# An antibody Fv against a Mor transcription activator family protein

Target sequence: MNLVSIAHDYVIEVIGEDKFNELCEKYAGHTLYFPKKRNPFNTTNERNEWIFKAFMSGRGYEFIANEVGLQRDTVIRIIKECTKTKKESLK

Starting Fv: VH: QVQLVQSGAEVKKPGSSVKVSCKASGYTFSDEEIHWVRQAPGQGLEWMGVIIHGVDFIDYNQRFKGRVTITADESTSTAYMELSSLRSEDTAVYYCARGGQGELALAYWGQGTLVTVSS VL: DIVMTQTPLSLSVTPGQPASISCRSSRSVLDDFGDILVHWYLQKPGQSPQLLIYKVSNRYIGVPDRFSGSGSGTDFTLKISRVEAEDVGVYYCSQSLQLRNTFGQGTKLEIK

The site on this Mor family protein comprises a helix bearing Trp50 to Ser57, the Gly58–Arg59–Gly60 loop, and further helical residues between Tyr61 and Lys87. Binder residues carry the prefix H: (heavy) or L: (light), target residues carry none, and numbering is sequential along each chain. All structures and outcomes come from computational prediction, not measurement.

## CDR-H2 and the target's helices

The first candidate pairs H:G54E with L:L99G, and predicted binding moves downward from the starting design. H:Gly54 grazes Ile76 and Lys80, while L:Leu99 rests against Phe55 and Met56. The candidate has no reliable pose, so crowding by glutamate and loss of the leucine's nonpolar surface both remain possible causes.

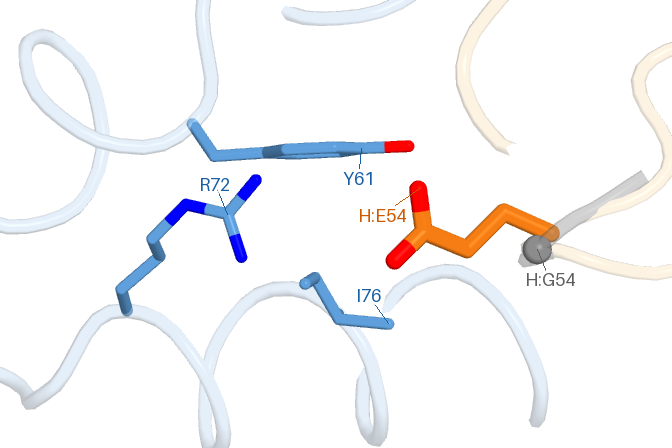
H:G54E near Tyr61, Arg72 and Ile76, with the old side chain gray, the new one orange and target residues blue. Here and below, any dashes link polar atoms that lie close in one sampled model; the text goes by what most predictions agree on, which may be fewer bonds.

With H:I52N, the starting design is predicted to be outperformed. Asparagine keeps the isoleucine's contact with Phe55, and H:Asp31 loses its packing against Tyr61. An amide may suit this position better than a hydrocarbon, although these contacts do not explain the gain. This candidate becomes the current lead.

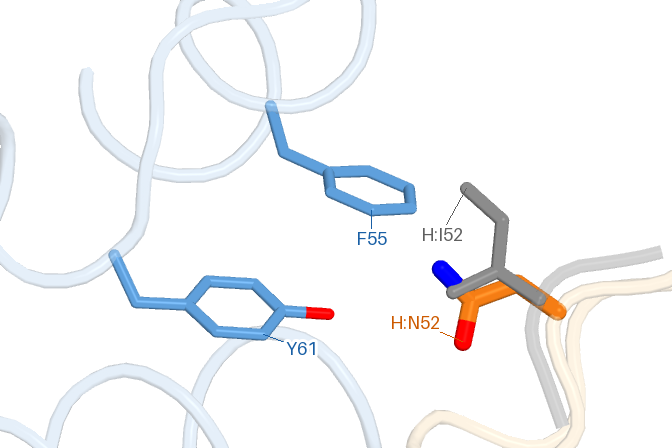
H:I52N beside Phe55 and Tyr61.

The binder carrying H:V55I falls far below the current lead in modelled binding. H:Val55 nestles against Phe55 and Ile79 and makes a backbone hydrogen bond to Thr83. With isoleucine no dependable pose emerges, suggesting little room for even one more carbon.

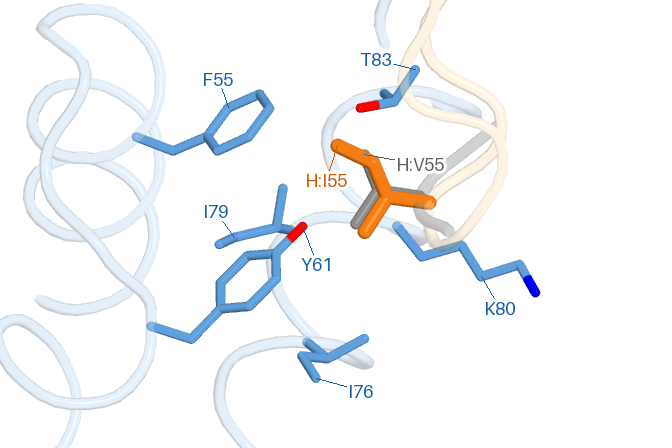
H:V55I among Phe55, Tyr61, Ile76, Ile79, Lys80 and Thr83.

## The central loop and its flanks

After H:Q101S, computed binding stays about level, and the current lead is retained. Glutamine lies against Gly60, whereas the shorter serine only brushes Gly58; H:Asp56 meanwhile gains a backbone hydrogen bond to Lys87. The glutamine contact appears dispensable.

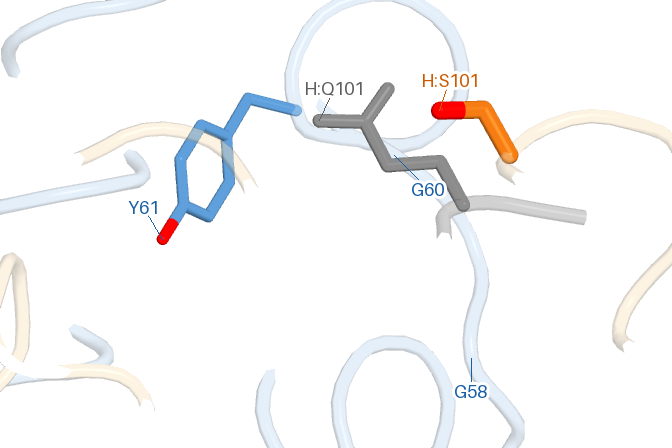
H:Q101S near Gly58, Gly60 and Tyr61.

Combining H:D31E, H:G102Y and L:F33G leaves the current lead as much the better predicted binder. In the lead, H:Asp31 forms a salt bridge with Arg72, H:Gly102 hydrogen-bonds to Gly58 backbone to backbone, and L:Phe33 lies across Trp50, Lys53, Ala54, Ser57 and Arg59. The candidate cannot be placed with confidence, and no single swap can be blamed.

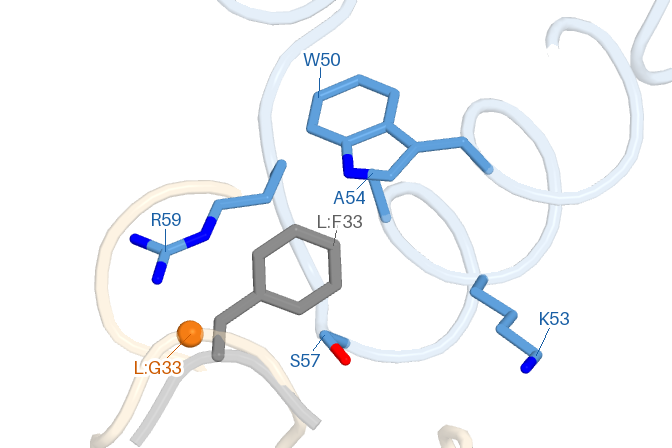
L:F33G facing Trp50, Lys53, Ala54, Ser57 and Arg59.

A candidate bearing H:D56Y and H:L104Q roughly matches the current lead in predicted binding and is not kept. Tyrosine meets Lys80 as aspartate does, and H:Val55 now reaches that lysine too. Glutamine preserves the leucine's Gly58 contact and hydrogen-bonds to the Ser57 backbone, but the bond from H:Gly102 to Gly58 disappears. These changes may offset one another.

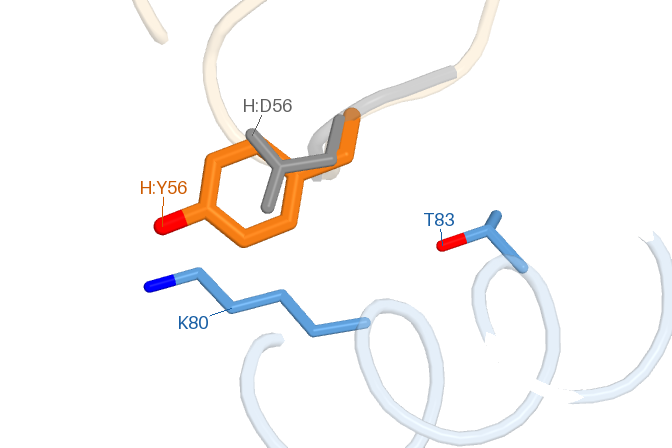
H:D56Y beside Lys80 and Thr83.

## The surface around Phe55 and Met56

Following H:F57Y with L:Q98N, modelled binding moves upward. H:Phe57 touches Met56 and Thr83; tyrosine keeps both and adds Phe55, while H:Val55 gains Lys80. The shorter L:Asn98 largely withdraws from Met56. Fuller aromatic packing is a plausible cause, though the swaps are not separated, and both enter the current lead.

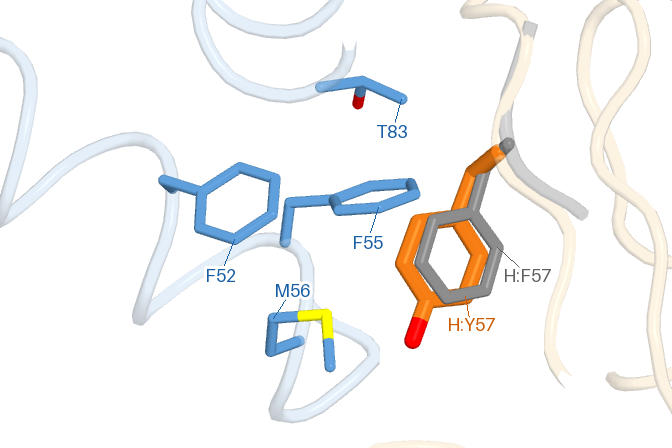
H:F57Y against Phe52, Phe55, Met56 and Thr83.

If H:Y57R is made, the current lead is expected to remain the better binder. Arginine reaches the same Phe55, Met56 and Thr83, and H:Val55 gains Tyr61, but H:Leu104 loses Gly58. A flexible, charged chain probably complements this largely nonpolar patch less well than a ring.

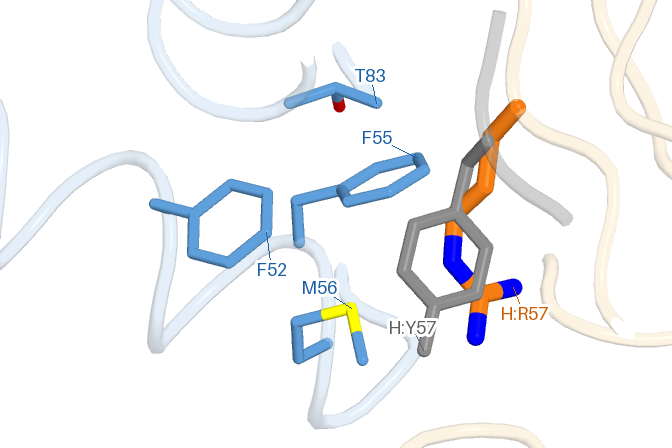
H:Y57R against Phe52, Phe55, Met56 and Thr83.

The H:Y57E variant underperforms the current lead by a wide predicted margin. Glutamate retains only Met56, the hydrogen bond that H:Asn52 makes to Tyr61 in the lead is lost, and H:Val55 leaves Lys80. New contacts with Ser57, Arg59 and Gly60 do not compensate. Since both charges fare poorly, the patch seems to prefer a large neutral group.

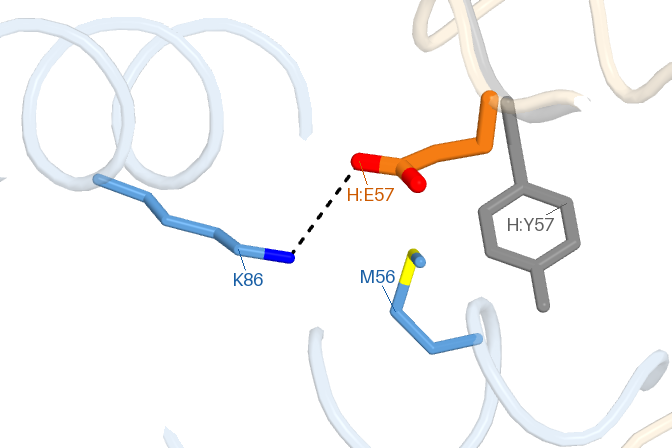
H:Y57E near Met56 and Lys86, with the old binder laid onto the new pose.

With H:S30N, H:Q101E and L:L99M together, computed binding rises. H:Asn30 skims Tyr61, where serine has no steady contact, and H:Glu101 gives up Gly60. Methionine covers Phe55 and Met56 as leucine does. Elsewhere, H:Glu103 gains a backbone-to-backbone hydrogen bond with Gly58, while L:Asp31 loses its contact with Ser57. The new bond may help, but no swap can be credited alone. All three join the current lead.

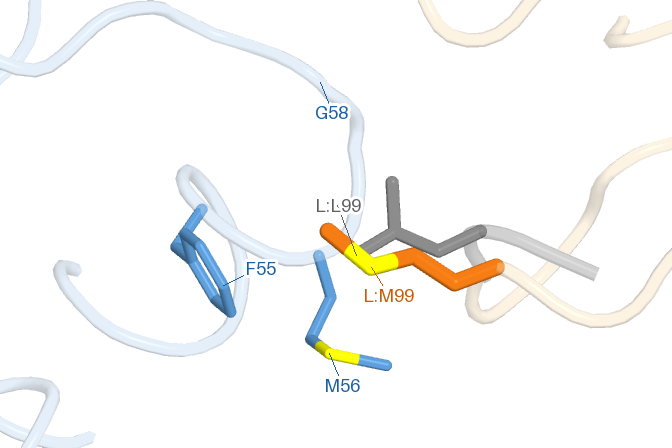
L:L99M near Phe55, Met56 and Gly58.

Introducing H:E32Y with the reversions L:N98Q and L:M99L leaves the current lead ahead in predicted binding. Neither residue at H:32 engages the target steadily. Glutamine regains Met56, and leucine keeps its nonpolar contacts while adding a backbone bond to Met56. However, H:Leu104 trades Ser57 for Arg59 and the bond from H:Glu103 to Gly58 is lost, which may outweigh those local gains.

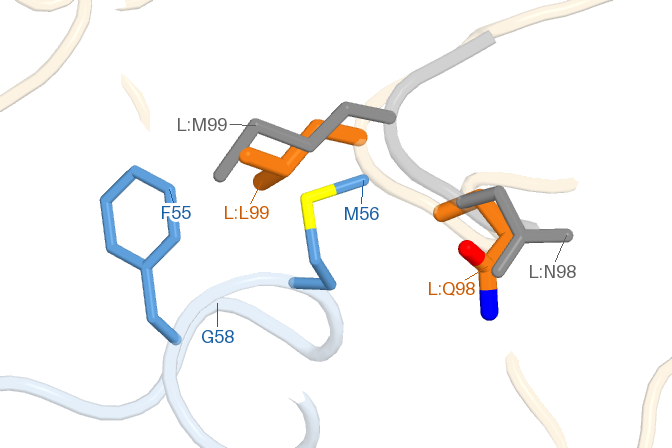
L:M99L and L:N98Q near Phe55, Met56 and Gly58.

## CDR-H3 and the surrounding contacts

The binder with H:G102K trails the current lead in modelled binding. Glycine lightly touches Gly58, Arg59 and Gly60, whereas lysine finds no steady partner. L:Met99 gains a backbone bond to Met56, but H:Glu103 loses Gly58 and H:Leu104 loses Ser57. Glycine probably lets the two loops approach closely, consistent with the earlier candidate containing tyrosine here.

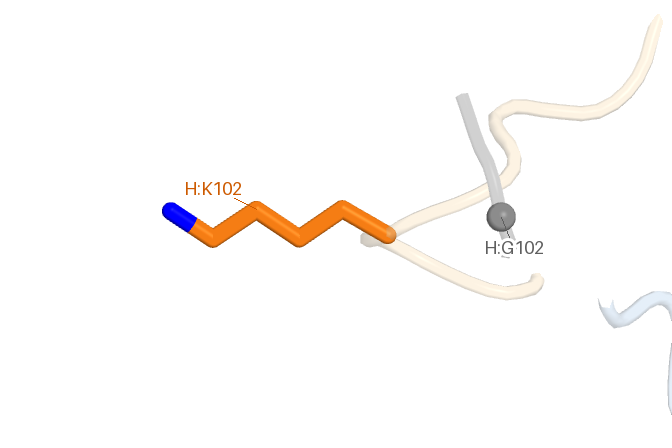
H:G102K with the old binder laid onto the new pose and no target residue close enough to be drawn.

After H:V55A with L:N98S, predicted binding declines. Alanine keeps Phe55 but no longer reaches Ile79 or Lys80, serine grazes Met56 much as asparagine does, and the H:Glu103 backbone bond is again absent. Taken with the isoleucine result, this suggests a valine-sized space at H:55, although the light-chain swap may contribute.

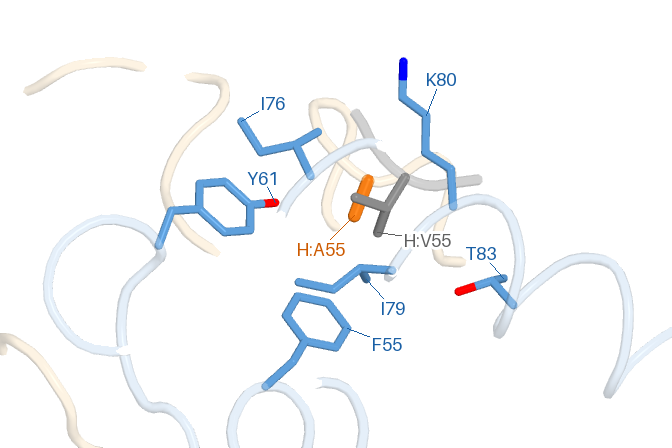
H:V55A among Phe55, Tyr61, Ile76, Ile79, Lys80 and Thr83.

If H:D56S, H:Y57M and L:F33A are combined, the current lead is predicted to be far superior. Serine gives up the aspartate's faint Lys87 contact. H:Tyr57 spans Phe52, Phe55, Met56 and Thr83 in this lead, but methionine keeps only Phe55. Alanine reduces the broad footprint of L:Phe33 to glancing contacts with Ser57 and Arg59. H:Asn52 also loses its bond to Tyr61, and L:Lys55 approaches the like-charged Arg59. Removing two aromatic rings is the likeliest explanation.

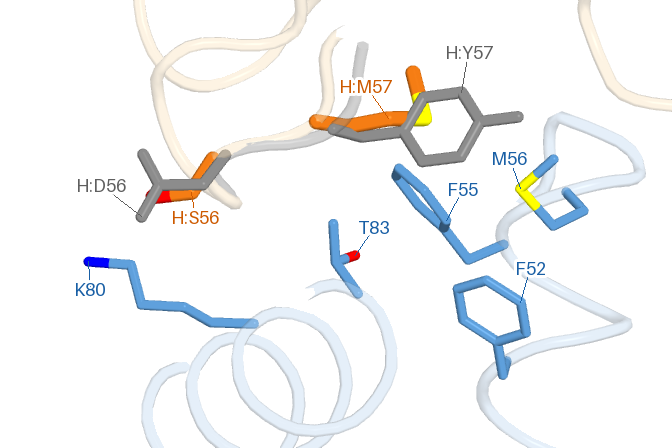
H:Y57M and H:D56S near Phe52, Phe55, Met56, Lys80 and Thr83.

## Charged positions across the interface

The candidate carrying H:D31M and L:M99I falls well short of the current lead in computed binding. Methionine cannot replace the salt bridge to Arg72, while isoleucine still covers Phe55 and Met56. H:Asn52 loses Phe55, H:Val55 loses Lys80, H:Glu103 loses Gly58, and L:Lys55 nears Arg59. The missing ion pair may loosen the whole arrangement, though isoleucine's branching could also matter.

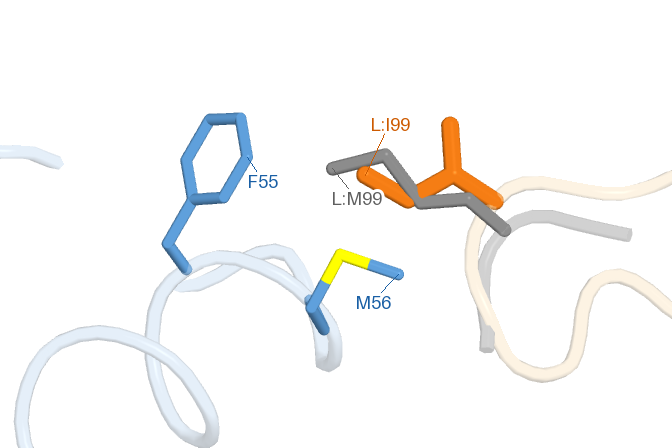
L:M99I beside Phe55 and Met56.

With H:N52D, L:L37R and L:N101P, predicted binding drops sharply. Aspartate preserves the Phe55 contact and Tyr61 hydrogen bond, and neither residue at L:101 holds the target. L:Arg37, replacing a leucine without steady contacts, bonds to the Ser57 backbone but brings positive charge close to Arg59. The H:Glu103 bond also disappears. Repulsion is plausible, but the other swaps could share responsibility.

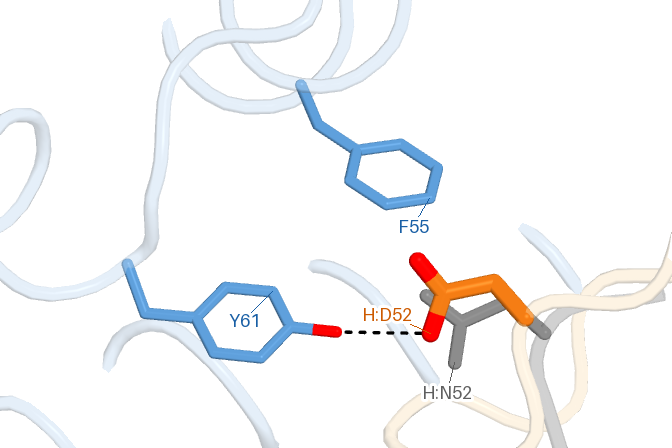
H:N52D beside Phe55 and Tyr61.

## What the target wants from a binder

The best design carries H:S30N, H:I52N, H:F57Y, H:Q101E, L:Q98N and L:L99M. It has a confidently modelled interface and is predicted to bind far better than the starting Fv.

Final Fv: VH: QVQLVQSGAEVKKPGSSVKVSCKASGYTFNDEEIHWVRQAPGQGLEWMGVINHGVDYIDYNQRFKGRVTITADESTSTAYMELSSLRSEDTAVYYCARGGEGELALAYWGQGTLVTVSS VL: DIVMTQTPLSLSVTPGQPASISCRSSRSVLDDFGDILVHWYLQKPGQSPQLLIYKVSNRYIGVPDRFSGSGSGTDFTLKISRVEAEDVGVYYCSQSLNMRNTFGQGTKLEIK

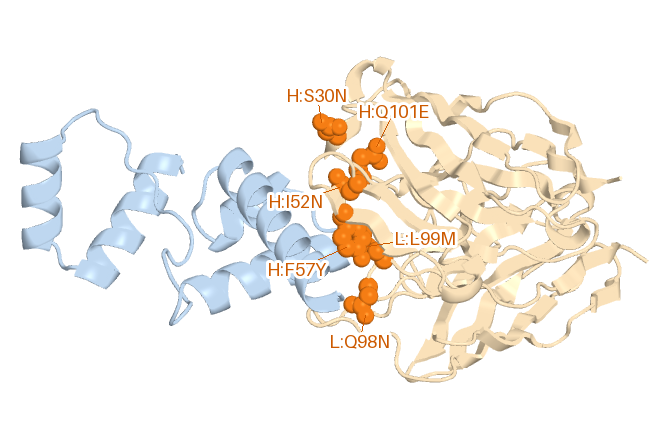
The final complex, with the target pale blue, the binder pale orange and side chains that differ from the start as orange spheres.

The predictions favor a closely fitted cover for Phe55 and Met56: tyrosine at H:57, valine at H:55, a nonpolar chain such as methionine at L:99, and asparagine at H:52, which also bonds to Tyr61. The ring of L:Phe33 covers the neighboring surface from Trp50 to Arg59. Acidic residues meet the surrounding positive charges, with H:Asp31 pairing with Arg72, L:Asp32 with Lys53, and L:Asp31 and L:Asp35 with Arg59, although these three light-chain aspartates are never varied. At the central loop, the models favor glycine at H:102, with H:Leu104 against Ser57 and Gly58 and the H:Glu103 backbone bonded to Gly58.

The predictions argue against charge at H:57, resizing H:Val55 and placing bulk at H:102. On the less direct evidence of combined swaps, they also disfavor removing either aromatic ring, abandoning the Arg72 salt bridge and adding positive charge near Arg59.